Side-chain edits in a minibinder against very short patch repair endonuclease

The target was bacterial very short patch repair endonuclease.

Target sequence: MQSVRQKNTSAEFALRRELHARGLRYRIHVPVLTKPRRVADLAFSGLRVAVFVDGCFWHGCPQHATWPKQNAEFWRAKILANQQRDRDTDERLRAEGWKVVRVWAHEPAERAATKVATVVEKRREKLRA

Starting binder sequence: QDYRNYYFDRAFELLKDIDSLDEAIKYVSKLAEEFGDIDPDFKKAKNAIKSLKESGEDADFMVDDFLKNMLYDITEKLDEETLKKILDVLIELQ

Predicted structure:
């Protein structure tokens, strides 16, 4: 079990490098929904694959969640709202024909990239057929 | 609605490399000072991030996620004139 705390931007950049090394072309910070507006960290827009790199704190990772004592109501409410927003985003995207891939910032980039690549290749094969 | 993507991307490029609570507090405190009357969430965010620092825990690893989520929130709900002013403040702080 990976327990290393990792910055979200470091995890995002590592994933991007892995995907690029595998020859996968993506766009970054793509508004995949407009009402409500939702932005995917990465997207393969022509294939309708949206990728989110979830930071362990703000998305409530069970391994790494830490809650400050002061202003606890604000932090708890914000994290719960983010989780609800994530579920809502996934549901709306899937209703519009998107595949959604969520990876935690703590996941090794090679494993995360394999997860994304598998979805992308399966989608490419389906659209060719 | 294209302006929301533009301001998100521009602001994200300015904030993506911030990785300490002290630096984040500097940016969030300025935003609360300038825009707290428009959106009280800036003042709440300032108080929350200061309490993280006061906790004594090494929370620097959460800073980029905090700032990215703040940008998602503000580009969703604030108008273009306000977003332009926010970007100007962020550039000035850079």
């Amino acid at each position: 079990m990976q327990s290393v705390r990792q910055k979200n931007t470091s995890a995002e950049f590592a994933l991007r490098r892995e995907l690029h090394a595998r020859g996968l072309r993506y766009r970054i910070h793509v508004p995949v929904l407009t009402k409500p507006r939702r932005v995917a960290d990465l997207a393969f827009s022509g294939l309708r694959v949206a990728v989110f790199v979830d930071g362990c704190f703000w998305h409530g990772c069970p391994q790494h969640a830490t809650w400050p004592k002061q202003n606890a109501e604000f932090w708890r409410a914000k994290i719960l709202a983010n989780q609800q927003r994530d579920r809502d985003t996934d549901e709306r995207l899937r209703a519009e024909g998107w595949k959604v891939v969520r990876v935690w910032a703590h996941e090794p980039a090679e494993r995360a990239a394999t997860k994304v690549a598998t979805v992308v290749e399966k989608r490419r094969e389906k659209l060719r057929a | 609605q294209d302006y929301r993507n533009y301001y998100f991307d521009r602001a994200f490029e300015l904030l993506k490399d911030i990785d300490s609570l002290d630096e984040a507090i500097k940016y969030v405190s300025k935003l609360a000072e300038e825009f707290g009357d428009i959106d009280p969430d800036f003042k709440k965010a300032k108080n929350a991030i200061k309490s993280l620092k006061e906790s004594g825990e090494d929370a620097d690893f959460m800073v980029d996620d905090f700032l990215k989520n703040m940008l998602y929130d503000i580009t969703e709900k604030l108008d273009e004139e306000t977003l332009k002013k926010i970007l100007d403040v962020l550039i000035e702080l850079q």

All structures and binding effects described here were computed rather than measured.

Trial 1. The paired edits K44A and A45S, in binder helix 3, made predicted binding much stronger and were carried forward. Position 44 lay against target F74 before and after, while position 45 only grazed it. The binder shifted, and its N5 traded a hydrogen bond with target R37 for one with the T34 backbone. Alanine may have suited the aromatic surface better than a long, charged lysine, but neither edit was tested alone.

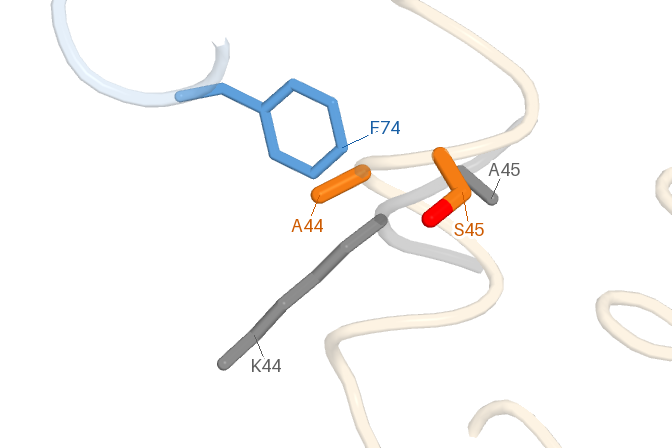
K44A and A45S beside target F74, with old side chains in gray, new ones in orange and target residues in blue. Here and below, any dashes link polar atoms that lie close in one sampled model; the discussion ignores those that don't recur across predictions.

Trial 2. D64P, in helix 4, strengthened predicted binding and joined the running best. The aspartate had sat near the like charge of target E12, whereas proline just brushed target T9. Relief of repulsion was a likelier cause than new packing.

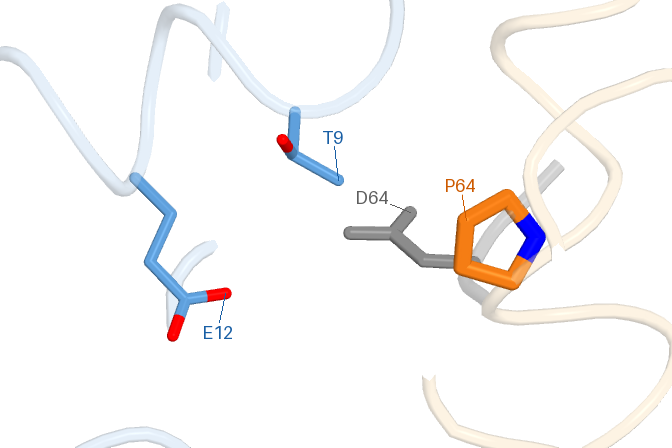
D64P with target T9 and E12.

Trial 3. With F66I, in helix 4, predicted binding was much weaker. Phenylalanine had nestled against target W58, F74 and W75; isoleucine met target F57 instead, and the binder moved. A smaller, branched side chain probably could not span the three aromatic rings. F66 was retained.

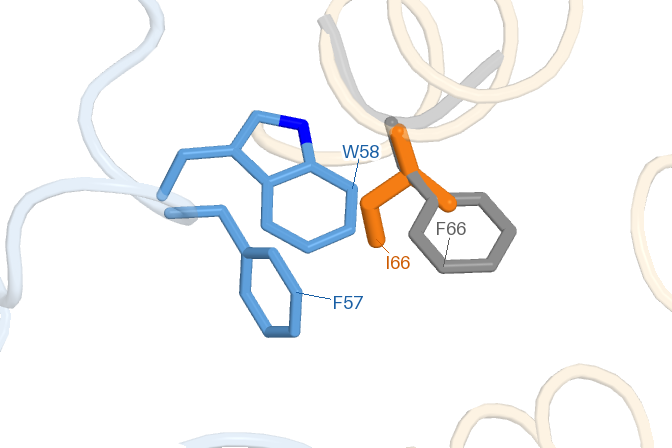
F66I with target F57 and W58, the old binder overlaid on the new pose.

Trial 4. F12L, in helix 1, weakened predicted binding sharply and was dropped. Phenylalanine had touched target H29 and V39, but leucine reached only V39, and binder K16 also parted from H29. This patch may have needed the broad, flat face of a ring.

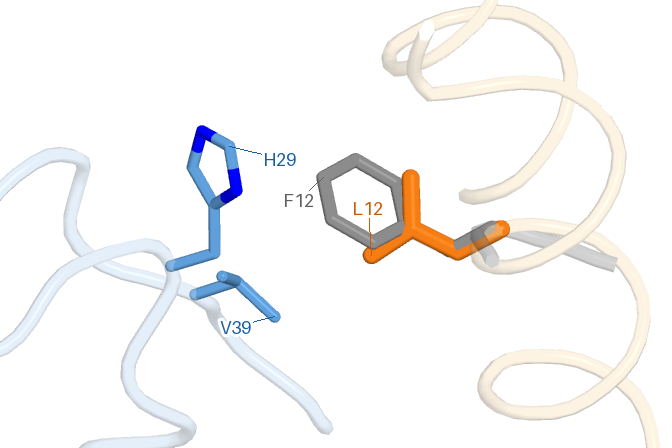
F12L beside target H29 and V39.

Trial 5. Predicted binding was far weaker after D73H, in helix 4, so D73 stayed. The aspartate had formed salt bridges with target K78 and R85, which a largely neutral histidine would not be expected to replace. The variant could not be placed reliably on the target, leaving its own contacts uncertain.

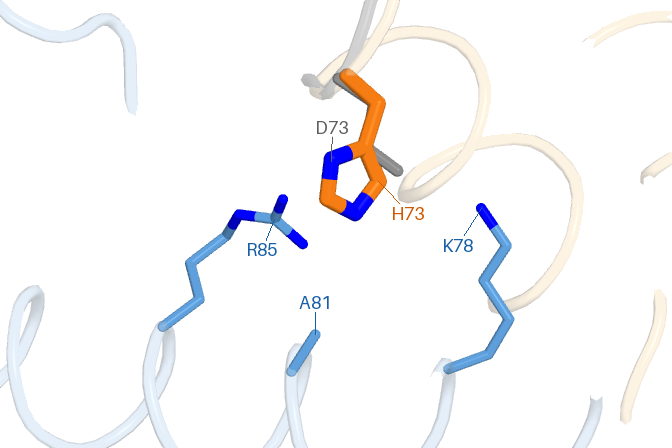
D73H overlaid on the earlier design's pose, with target K78, A81 and R85.

Trial 6. Y72Q, also in helix 4, gave much weaker predicted binding and was set aside. Tyrosine had rested against target R38 and R85 while hydrogen-bonding to the V39 backbone. Glutamine merely skimmed R85, the binder shifted, and helix 1 lost contacts too. The rigid ring and its polar tip apparently served together as an anchor.

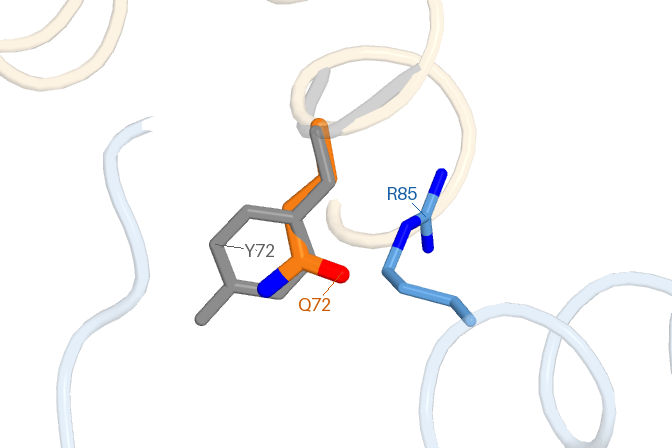
Y72Q near target R85, the old binder overlaid on the new pose.

Trial 7. The charge reversal D65K, in helix 4, made predicted binding stronger and was kept. Both side chains lay against target W58. Lysine gave up a hydrogen bond to target H59 but gained one to N82, along with a salt bridge to D86. Its greater reach and positive charge plausibly suited this acidic spot.

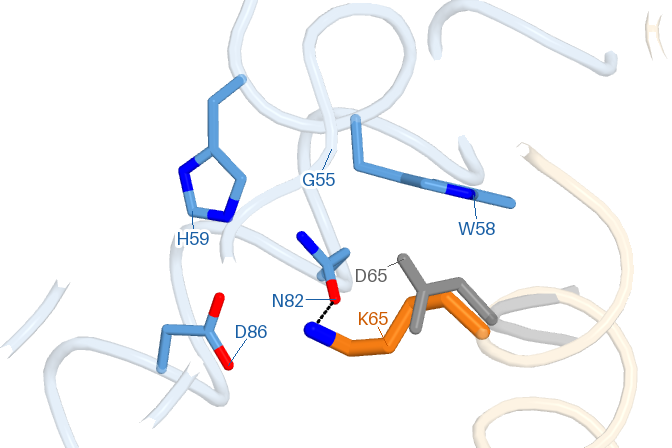
D65K among target G55, W58, H59, N82 and D86.

Trial 8. S55M, in helix 3, weakened predicted binding and was not kept. Serine had no consistent partner, whereas methionine reached target F57. Binder S51 and E54 also gained contacts, but the salt bridge from binder D41 to target K78 disappeared, as did packing of binder A48 and I49 against target N71 and W75, respectively. The losses seemingly outweighed the gains.

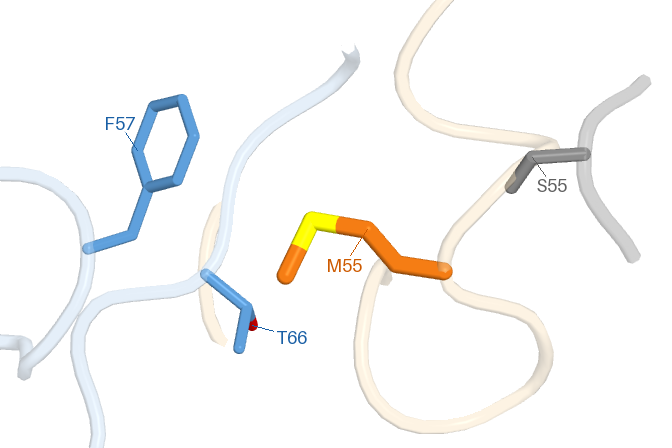
S55M with target F57 and T66, the old binder overlaid on the new pose.

Trial 9. After S45V, in helix 3, predicted binding was weaker, and serine remained. Valine pressed against target F74, which serine had only grazed. However, binder I49 left target W75, and binder K65 lost its links to target N82 and D86. The added bulk may have disturbed the fit elsewhere.

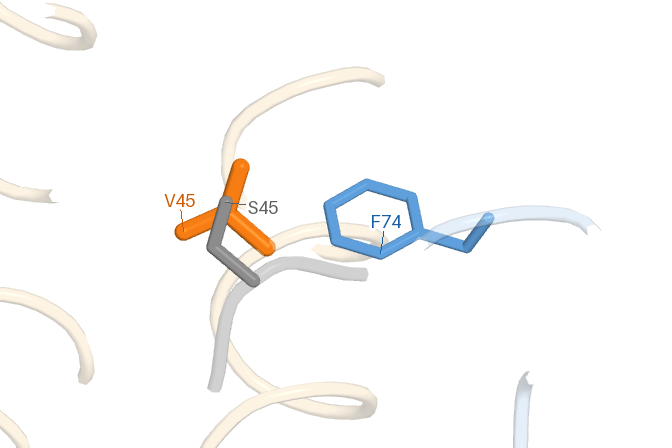
S45V beside target F74.

Trial 10. Q1W, at the binder's N-terminus, left predicted binding about the same and was not adopted. Glutamine had touched target K35, while tryptophan found no lasting partner. That terminal contact therefore seemed to contribute little.

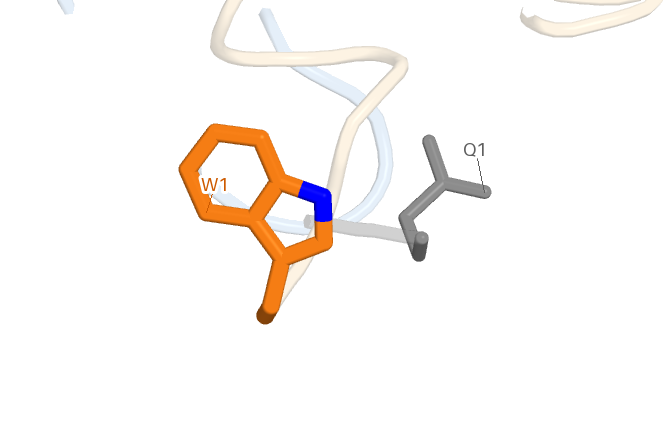
Q1W, the old binder overlaid on the new pose, with no target residue near enough to draw.

Trial 11. Predicted binding hardly changed with L52V, in helix 3, and the running best kept leucine. Both side chains lay against target P68 and W75, suggesting that a somewhat shorter hydrophobic group could do the same job.

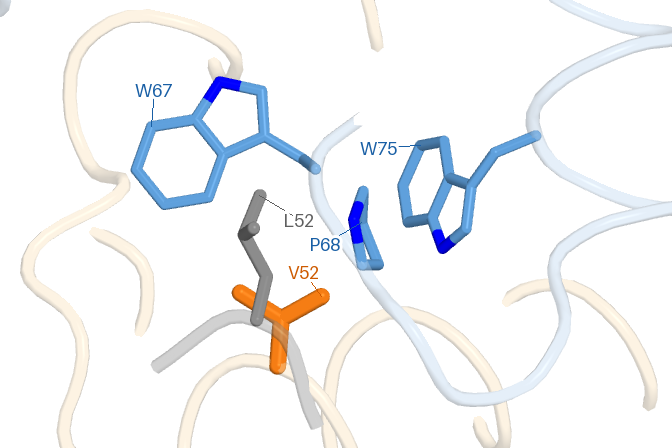
L52V with target W67, P68 and W75.

Trial 12. D73W made predicted binding much weaker and was discarded. Tryptophan leaned on target K78, but the salt bridges to K78 and R85 were gone, and binder I49 and K65 also lost contacts. Together with D73H, this suggested that the basic patch called for a negative charge, which packing could not replace.

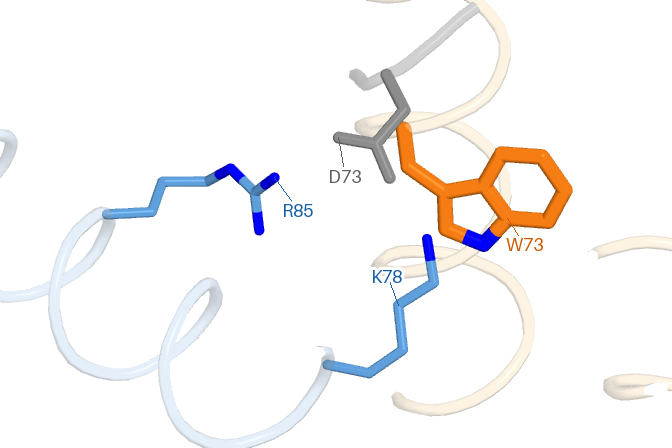
D73W beside target K78 and R85.

Trial 13. N5Q, in helix 1, had little effect on predicted binding, so N5 stayed. Glutamine preserved the contact with target R37 but not the hydrogen bond to the target's T34 backbone. That bond appeared dispensable.

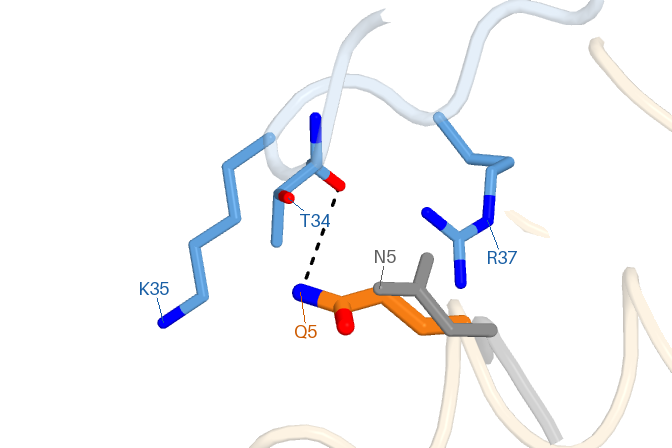
N5Q with target T34, K35 and R37.

Trial 14. F12Y and D60E together left predicted binding essentially unchanged, and neither was carried forward. Position 60, in helix 4, only brushed target N8 either way. Tyrosine held on to target V39, while both it and binder K16 lost target H29. F12L had shed the same contacts at great cost, so contacts alone did not explain the difference. Keeping an aromatic ring may have mattered, although compensation by D60E could not be excluded.

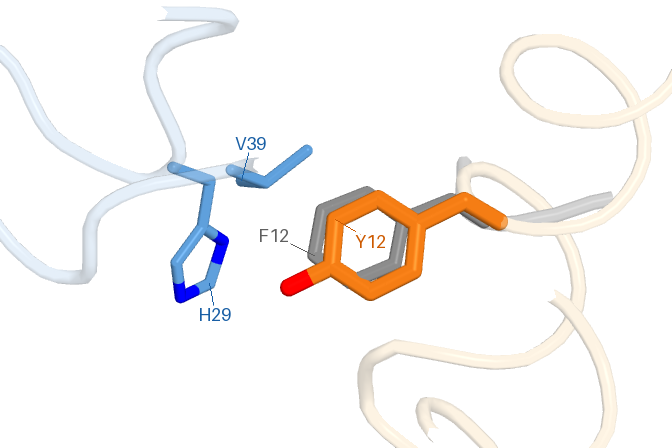
F12Y beside target H29 and V39.

Trial 15. I49Q, in helix 3, greatly weakened predicted binding and was rejected. Isoleucine had sat against target W75; glutamine made no stable contact. The binder shifted, its M62 lost a backbone hydrogen bond to target W58 and contact with W75, and its K65 left W58. A polar amide was probably a poor match for this hydrophobic surface.

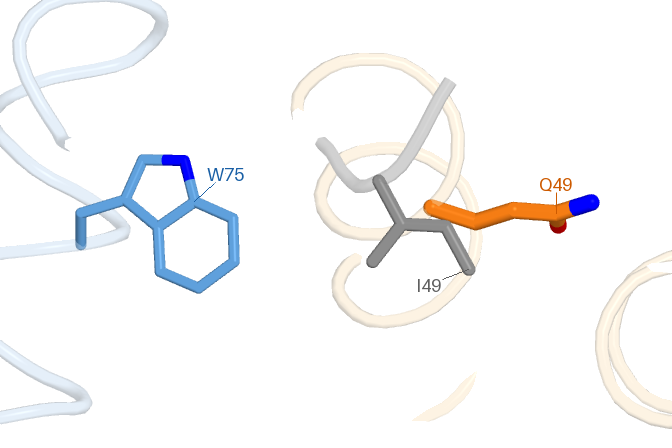
I49Q near target W75.

Trial 16. Combining N5F with D60Q produced far weaker predicted binding, and both were dropped. Phenylalanine touched target T34 and R37 without the former backbone hydrogen bond, while position 60 grazed target R5 and T9 instead of N8. Binder K65 switched from target N82 and D86 to target D41 and the V53 backbone. N5Q had lost the T34 bond harmlessly, so ring bulk or the removed charge seemed likelier causes, but the two edits could not be separated.

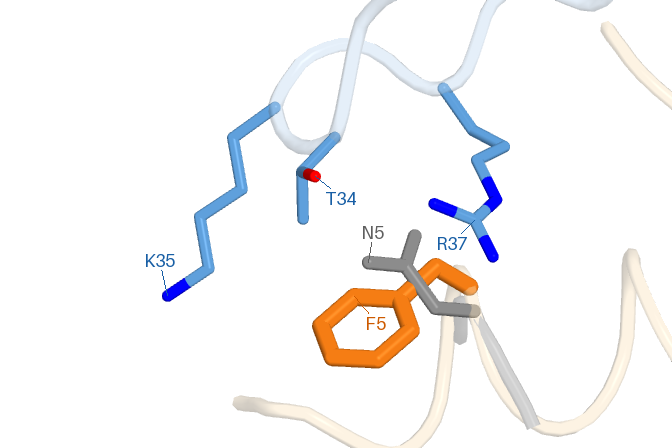
N5F with target T34, K35 and R37.

Trial 17. Predicted binding became weaker with A48Y, in helix 3, so alanine was retained. It had fitted against target N71, F74 and W75, whereas tyrosine met W67 and W75. The binder moved, separating its I49 and L52 from target W75 and its F61 from target F57. The ring was probably too large for this close approach.

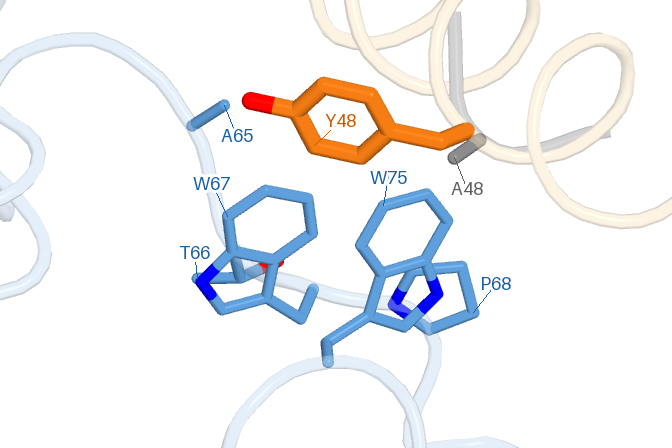
A48Y with target A65, T66, W67, P68 and W75, the old binder overlaid on the new pose.

Trial 18. F12L, now tried on a running best containing K65, again made predicted binding much weaker and was not kept. This time leucine held neither target H29 nor V39. Binder K16 lost H29, and binder K65 lost target N82 and D86. The repeat supported a preference for an aromatic side chain here.

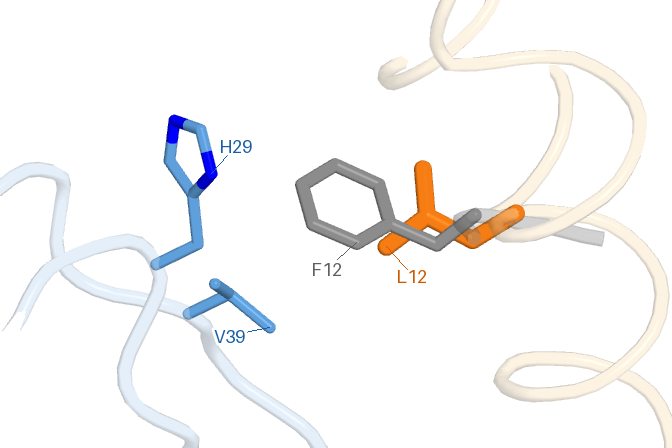
F12L with target H29 and V39.

The best design overall came from trial 7 and carried K44A, A45S, D64P and D65K. Its predicted binding was much stronger than that of the start, and its interface was modelled with confidence.

Final binder sequence: QDYRNYYFDRAFELLKDIDSLDEAIKYVSKLAEEFGDIDPDFKASKNAIKSLKESGEDADFMVPKFLKNMLYDITEKLDEETLKKILDVLIELQ

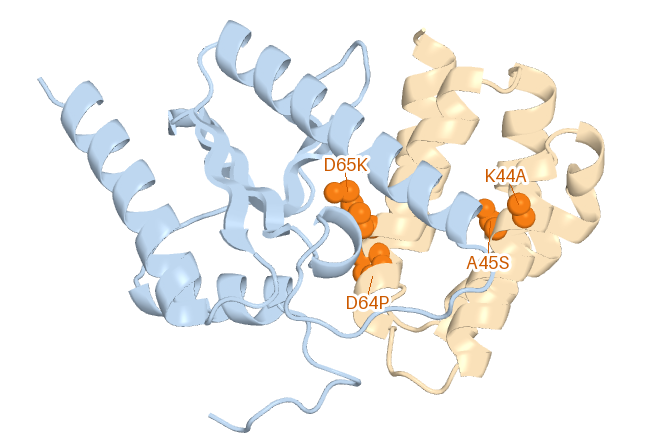
The final complex, with the target in pale blue, the binder in pale orange and side chains that differ from the start as orange spheres.

The predictions favored a close hydrophobic fit over target W58, F74 and W75. On the binder, this meant an aromatic ring at 66, a nonpolar side chain at 49, leucine or valine at 52, and small residues at 45 and 48, and perhaps 44. Around that core, they favored complementary charges: binder D73 facing target K78 and R85, binder K65 reaching target D86, and an uncharged position 64 near target E12. Beside target V39, they favored tyrosine at binder position 72 and an aromatic ring at 12. They disfavored removing those rings, losing the acid at 73, making 49 polar, or adding bulk at 45, 48 or 55, where new local contacts came at the expense of others across the interface.